Biochemist: The target is the putative chemotaxis protein CheY from Candidatus Nitrosarchaeum limnium.

Target sequence: MGITAIIIEDDYELCEVEKELLELNEIVVLAIGNNGQEAVELYQKFKPDIVLMDVRMPNYDGIYGIENIRKFDPKSKIIMITAESNDDTIQKINELKASALILKPFDAAKLFKTIDGLFSKTEI

Starting nanobody, numbered sequentially: DVQLQESGGGLVQAGGSLRLSCAASGSILSFLAVGWWRQAPGKEREFVARIISTGKIRLADSVKGRFTISIDSAENTLALQMNRLKPEDTAVYYCFAVGRRSYWGQGTQVTVSS

Predicted structure:
């Protein structure tokens, strides 16, 4: 009965922790992918409510992922997650209108507030 | 760069106990998760235990009731208390932490003799 998500991250342990955090808040993780090309494929297949996507991944990165998802679904809700971004990367993510950007390391409260903000209006 | 150092491994008789520790170069409470994996010779590595930043603990079914995972914030260490050890618990035990990515220690050998 909850929000559906896919996780796109190449670090296995981080994927497992992200999945556990989402599931603790009744978010259903439909699939896990390891690069930006899988992000596009899994998005088309599962049509999740949100995508959690790491920026830096080998081969097809998160920038590739958001660019290509947005070409056919401009309303996609994509949370970009990055360990560190230079100004050029942050500017690119902003130009692609990522739904949110989270810096690693992050805590569970930050993740949940970010998700809540995408699906509900914050009062006061 | 995060550095993790395990200690406390060794040889123990079946039924005995060991306490593993993992020291981190940064604050252990700053990680999204910390935990333990193990790998026996010739086998795939196996999840043992994890604490996530919410405080929730997960233990593998094979160790529930026997192992306890905890954080000592004053000493900045992660611990694994292993009780009622069995020969099947023989493995190299690895500390891990999840932050910007996953980080792993070099491992400590635990050997349980019958």
């Amino acid at each position: 009965m909850g929000i559906t998500a896919i996780i796109i991250e190449d670090d296995y342990e981080l994927c497992e922790v992200e999945k556990e955090l989402l599931e603790l808040n009744e978010i259903v993780v439909l699939a896990i992918g390891n690069n930006g090309q899988e992000a596009v494929e899994l998005y088309q297949k599962f049509k999740p409510d949100i995508v959690l996507m790491d920026v830096r991944m080998p081969n097809y990165d998160g920038i590739y992922g958001i660019e290509n998802i947005r070409k056919f679904d401009p309303k996609s809700k994509i949370i970009m997650i990055t360990a560190e971004s230079n100004d050029d990367t942050i500017q690119k993510i902003n130009e692609l209108k990522a739904s949110a950007l989270i810096l690693k390391p992050f805590d569970a409260a930050k993740l949940f507030k970010t998700i809540d903000g995408l699906f509900s209006k914050t009062e006061i | 760069d995060v550095q993790l150092q395990e200690s406390g491994g060794g040889l123990v008789q079946a039924g005995g106990s060991l306490r593993l520790s993992c020291a981190a170069s940064g604050s252990i409470l700053s990680f999204l998760a910390v935990g333990w994996w193990r790998q026996a010779p010739g086998k795939e590595r196996e999840f043992v235990a994890r604490i996530i930043s919410t405080g929730k603990i997960r233990l593998a079914d094979s160790v529930k009731g026997r192992f306890t995972i905890s954080i000592d914030s004053a000493e900045n260490t992660l611990a694994l208390q292993m009780n009622r050890l069995k020969p099947e618990d023989t493995a190299v035990y690895y500390c891990f932490a999840v932050g910007r990515r996953s980080y792993w220690g070099q491992g400590t050998q635990v050997t349980v003799s019958s």

Structural biologist: All structures and binding outcomes here are computed predictions, not measurements.

Biochemist: What do Leu32→Asp and Ser53→Tyr do to the nanobody?

Structural biologist: Leu32 in CDR1 rests against target Val17, Leu21, Phe106 and Asp107, while Ser53 in CDR2 grazes target Ala108. Computed binding goes down sharply, with no reliable placement of the nanobody. Burying a charge among hydrophobic residues could be costly, but either change may be responsible. The starting design remains our template.

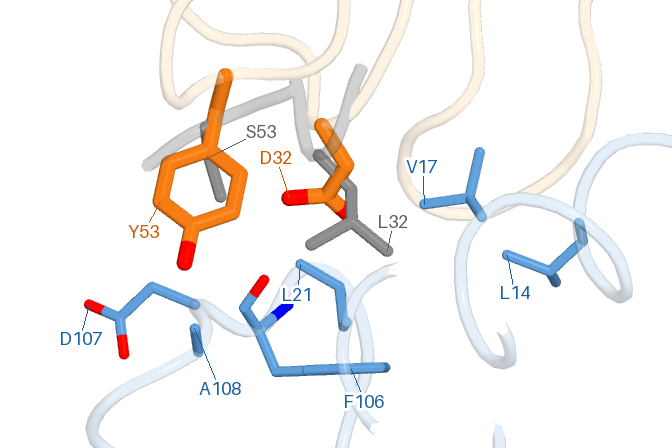
Leu32→Asp and Ser53→Tyr near target Val17, Leu21, Phe106 and Ala108, with old side chains gray, new ones orange and target residues blue. These views use one predicted model apiece and draw its polar contacts as dashes; some don't hold up in repeat predictions, and the text doesn't count them.

Biochemist: What about Gly99→Pro in CDR3?

Structural biologist: Gly99 lightly brushes target Lys104 and Pro105. The change is predicted to be very damaging, and no convincing complex emerges. Proline may restrict the backbone to an unsuitable shape.

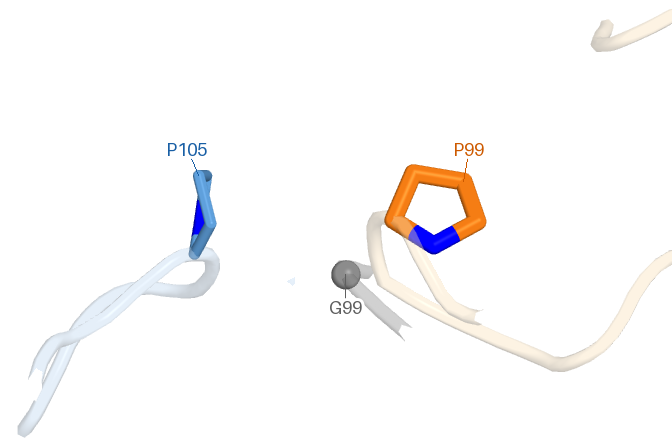
Gly99→Pro beside target Pro105.

Biochemist: And Arg101→Tyr in the same loop?

Structural biologist: Arg101 just reaches target Asp11. Computed binding goes down. Tyrosine keeps that marginal contact, while binder Arg100 trades its hydrogen bond to target Lys104 for one to the target's Ala83 backbone. Losing positive charge near an aspartate may contribute.

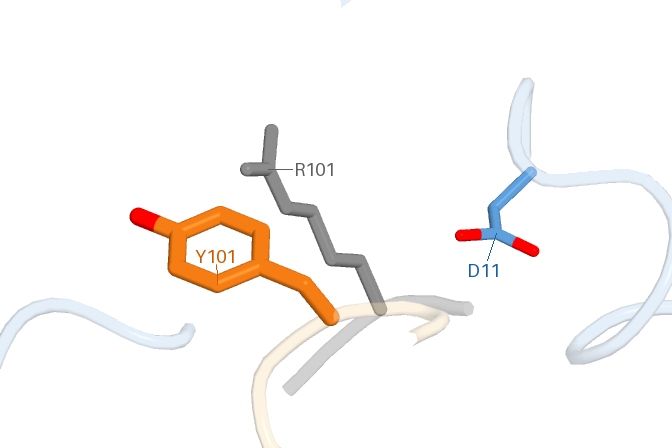
Arg101→Tyr beside target Asp11.

Biochemist: How does Ser53→Gln fare?

Structural biologist: Serine only skims target Ala108. Glutamine is predicted to be advantageous, and this variant becomes the template. It lies against target Asp107 and hydrogen-bonds to the Ala108 backbone, probably because its longer side chain brings a polar group within reach.

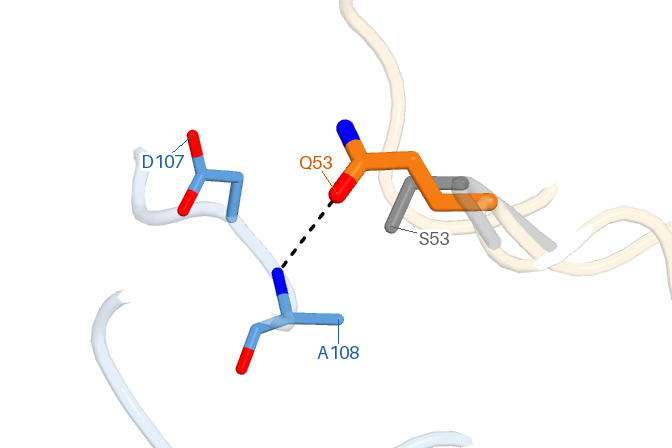
Ser53→Gln with target Asp107 and Ala108.

Biochemist: Suppose CDR3 takes Arg100→Tyr and Ser102→Tyr?

Structural biologist: Arg100 contacts target Lys104 and Pro105, with a backbone hydrogen bond to the lysine. Ser102 hydrogen-bonds to target Asp11 through backbone and side chain, and touches Glu13. Computed binding drops steeply, leaving no trustworthy arrangement. The rings may crowd these bonds, though their effects cannot be separated.

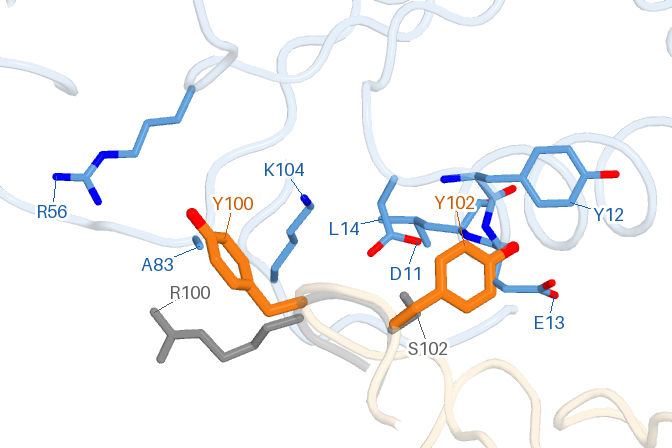
Arg100→Tyr and Ser102→Tyr laid onto the template's pose, near target Asp11, Glu13, Ala83 and Lys104.

Biochemist: What happens with Gln53→Trp plus Arg100→Trp?

Structural biologist: Gln53 engages target Asp107 and Ala108, and Arg100 meets Lys104 and Pro105 in the same target loop. The pair is predicted to be severely damaging, and the binding mode becomes uncertain. Added bulk or the loss of glutamine's hydrogen bond could explain it.

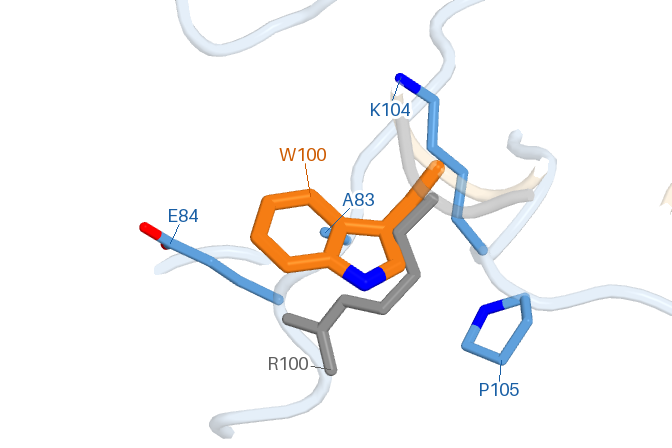
Arg100→Trp near target Ala83, Glu84, Lys104 and Pro105.

Biochemist: And Phe96→Arg?

Structural biologist: This CDR3 ring leans on target Glu13. Computed binding falls a long way, with no dependable pose. Although arginine could in principle pair with glutamate, the ring's packing seems to matter more.

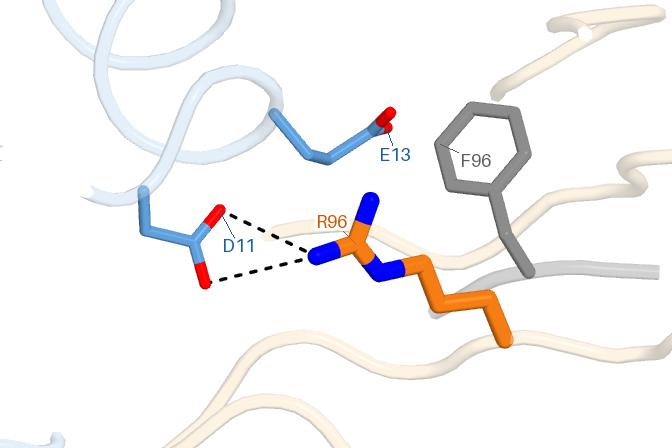
Phe96→Arg near target Asp11 and Glu13.

Biochemist: What does Gly99→Trp do?

Structural biologist: In the current template, Gly99 has only a glancing contact with target Leu14. Computed binding goes up, and tryptophan joins the template. Its ring settles against target Pro105, likely adding nonpolar contact without the backbone restriction that proline imposes.

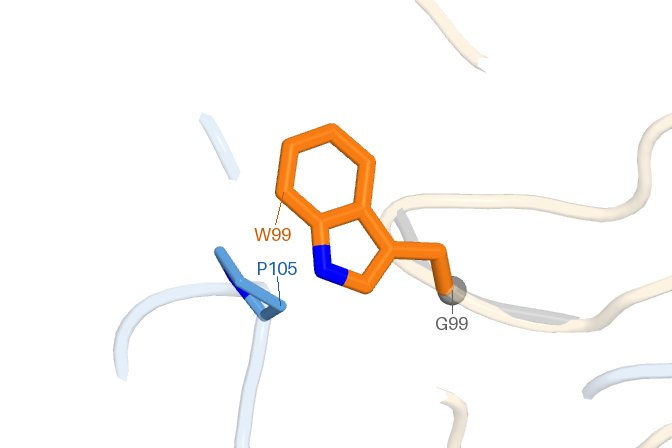
Gly99→Trp beside target Pro105.

Biochemist: How about Ile52→Met with Lys56→Met in CDR2?

Structural biologist: Ile52 touches target Glu20, while Lys56 forms a salt bridge to that glutamate and contacts target Leu24. The combination is predicted to be damaging. Met52 reaches target Val17, Glu20 and Leu21, and Met56 keeps the Leu24 contact. The lost salt bridge may outweigh the extra packing, but neither change is isolated.

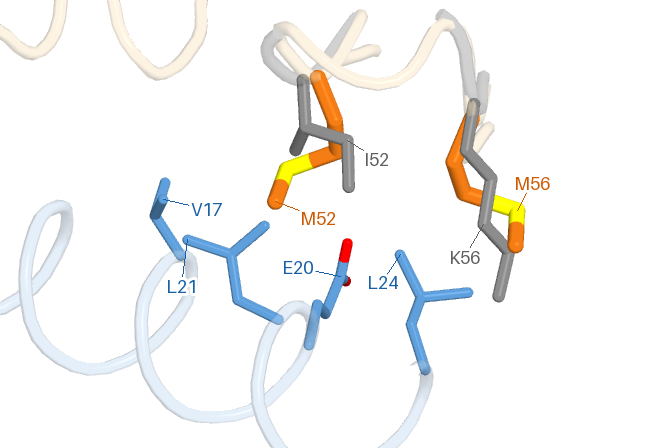
Ile52→Met and Lys56→Met with target Val17, Glu20, Leu21 and Leu24.

Biochemist: And Ile52→Leu alone?

Structural biologist: Isoleucine again starts against target Glu20. Leucine is predicted to be tolerated, with no clear difference, so the template keeps isoleucine. Leu52 also touches target Val17, but the two similar side chains apparently serve about equally well.

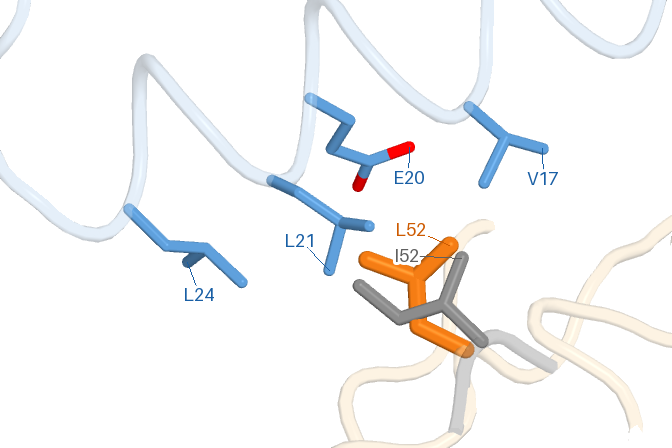
Ile52→Leu with target Val17, Glu20, Leu21 and Leu24.

Biochemist: What comes of Val98→Phe in CDR3?

Structural biologist: Val98 sits against Glu13 and Leu14 on a target helix. Computed binding plunges, and the nanobody has no well-defined position. There is probably too little room for a ring.

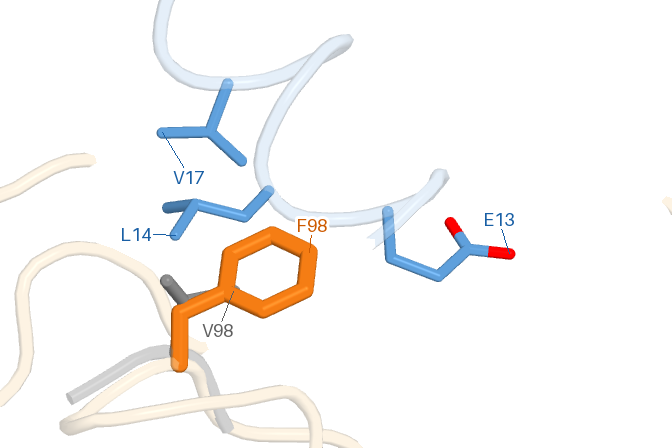
Val98→Phe near target Glu13, Leu14 and Val17.

Biochemist: What about Leu32→Phe with Thr54→Ser?

Structural biologist: Leu32 now contacts target Phe106 and Asp107, and Thr54 in CDR2 meets target Leu24. Together the changes are predicted to be highly damaging. No credible complex is available to show whether the added ring or the missing methyl group matters more.

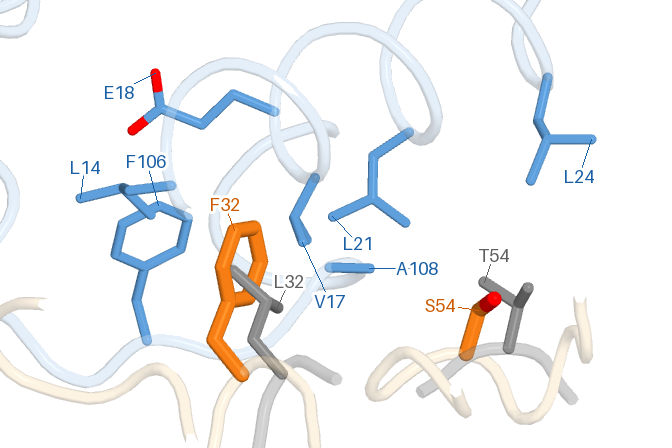
Leu32→Phe and Thr54→Ser near target Val17, Leu21, Leu24 and Phe106.

Biochemist: And Val98→Asn?

Structural biologist: This replaces the valine against target Glu13 and Leu14 with a polar residue of similar size. Computed binding goes down markedly. Asparagine only grazes those residues and target Val17, while binder Phe96 and Ser102 lose their packing against Glu13. The position seems to need hydrophobicity as well as compactness.

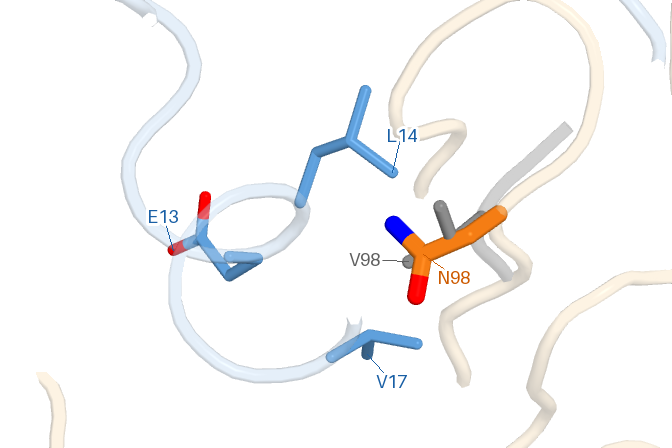
Val98→Asn near target Glu13, Leu14 and Val17.

Biochemist: What does Leu32→Phe do by itself?

Structural biologist: Leucine lies against target Phe106 and Asp107. Even alone, the change is predicted to be very damaging. The ring keeps Phe106, loses Asp107 and reaches target Leu14 and Pro105, while binder Ile52 gains target Val17. These contacts don't readily explain the drop, though leucine's shape may fit better.

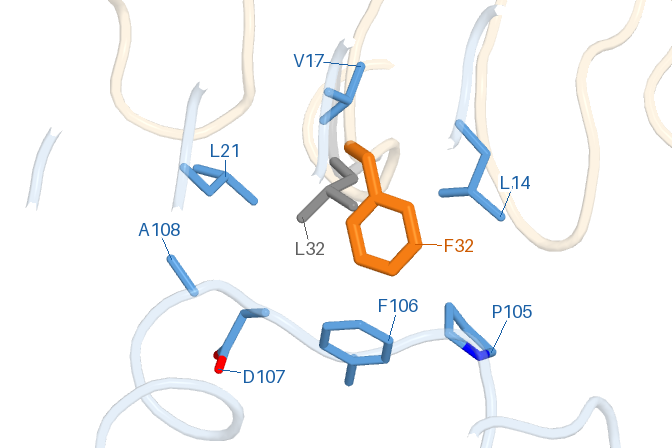
Leu32→Phe with target Leu14, Pro105, Phe106 and Asp107.

Biochemist: How does Arg101→Lys compare?

Structural biologist: Arg101 is at the fringe of target Asp11. Computed binding is essentially unchanged, and arginine stays. Lysine makes the same faint contact, which, given the tyrosine result, suggests that positive charge is useful here.

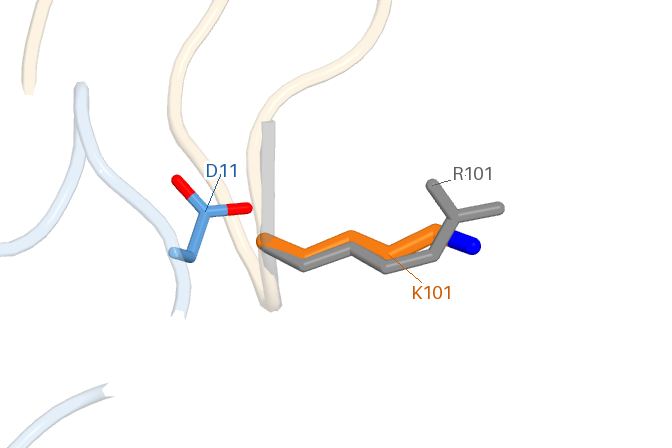
Arg101→Lys beside target Asp11.

Biochemist: What about Ala33→Gly with Arg100→Ile?

Structural biologist: Ala33 in CDR1 touches target Val17, and Arg100 lies along target Lys104 and Pro105. The pair is predicted to be advantageous, so both enter the template. Ile100 keeps those contacts and makes a backbone hydrogen bond to Lys104, while Gly33 scarcely reaches Val17. Binder Ile52 gains target Val17 and Leu21, and binder Thr54 gains target Phe112, though Ser102 stops packing against target Glu13. The smaller residues may let the nanobody settle differently, but neither earns the credit alone.

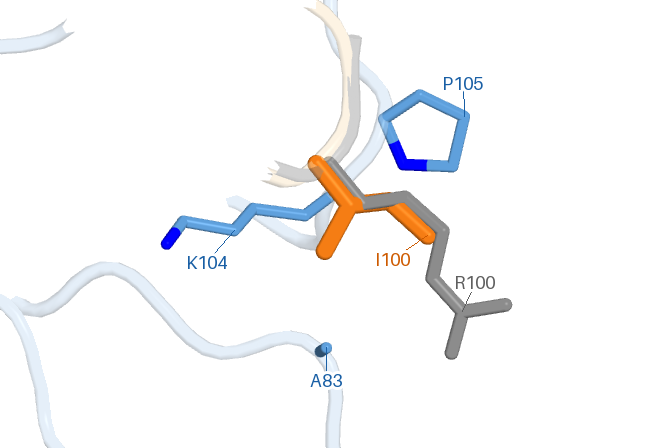
Arg100→Ile with target Ala83, Lys104 and Pro105.

Biochemist: And Val98→Trp?

Structural biologist: Val98 now nestles against target Glu13, Leu14 and Val17. Computed binding goes far down, without a reliable docking arrangement. As with phenylalanine, crowding is the likely cause.

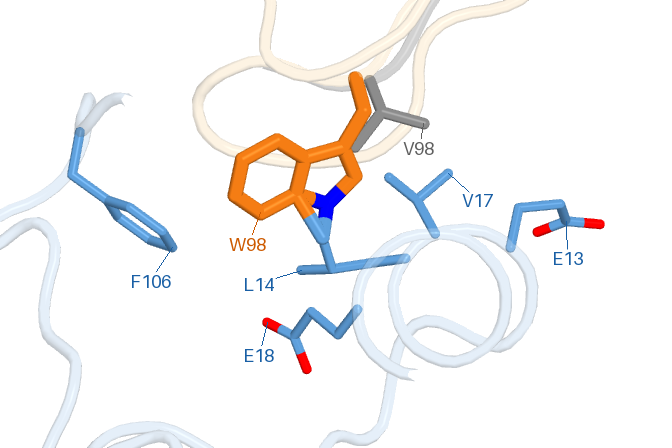
Val98→Trp near target Glu13, Leu14, Val17 and Phe106.

Biochemist: What do Arg101→Lys and Ser102→Lys do together?

Structural biologist: Arg101 brushes target Asp11, and Ser102 hydrogen-bonds to it. The pair is predicted to be strongly damaging, with the pose left unresolved. Since Arg101→Lys is tolerated on the earlier template, suspicion falls on replacing the small, hydrogen-bonding serine.

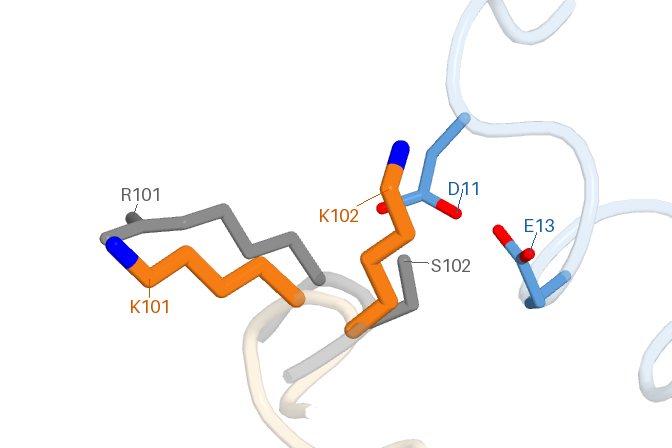
Arg101→Lys and Ser102→Lys near target Asp11 and Glu13.

Biochemist: Which design comes out best overall?

Structural biologist: The one carrying Ala33→Gly, Ser53→Gln, Gly99→Trp and Arg100→Ile. Its computed binding is far above the starting design's, and its interface is confidently predicted.

Final sequence: DVQLQESGGGLVQAGGSLRLSCAASGSILSFLGVGWWRQAPGKEREFVARIIQTGKIRLADSVKGRFTISIDSAENTLALQMNRLKPEDTAVYYCFAVWIRSYWGQGTQVTVSS

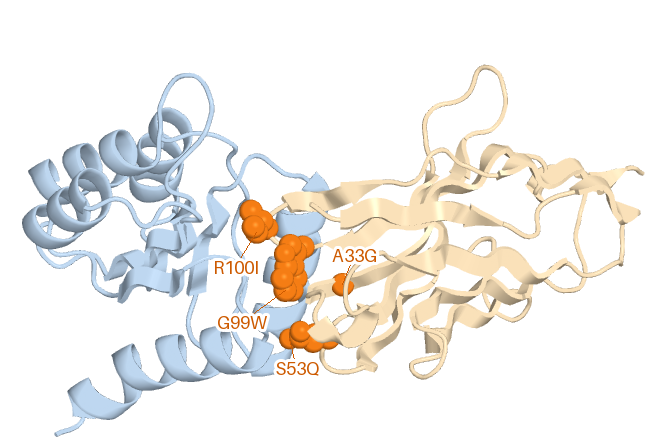
The whole final complex, with the target pale blue, the binder pale orange and side chains that differ from the start as orange spheres.

Biochemist: So what does this target want from a binder?

Structural biologist: The predictions favor a close fit to its acidic helix and the loop beside it. On the helix, binder Trp37, Phe96 and Trp104 surround target Glu13, with Trp37 hydrogen-bonding to it. Binder Arg50 forms salt bridges to target Glu13 and Glu20, and Arg58 also pairs with Glu20. The helix's nonpolar surface suits compact valine at binder position 98 and isoleucine or leucine at 52.

Along target Lys104 to Ala108, they favor a binder with leucine at 32, hydrogen-bonding glutamine at 53, tryptophan at 99, and isoleucine at 100 together with glycine at 33. Near target Asp11, they favor a positive residue at binder position 101 and serine at 102.

They argue against rings or asparagine at 98, phenylalanine at 32, proline at 99, tyrosine at 101 and arginine at 96. Even on this acidic surface, added positive charge appears to be no substitute for a side chain that fits.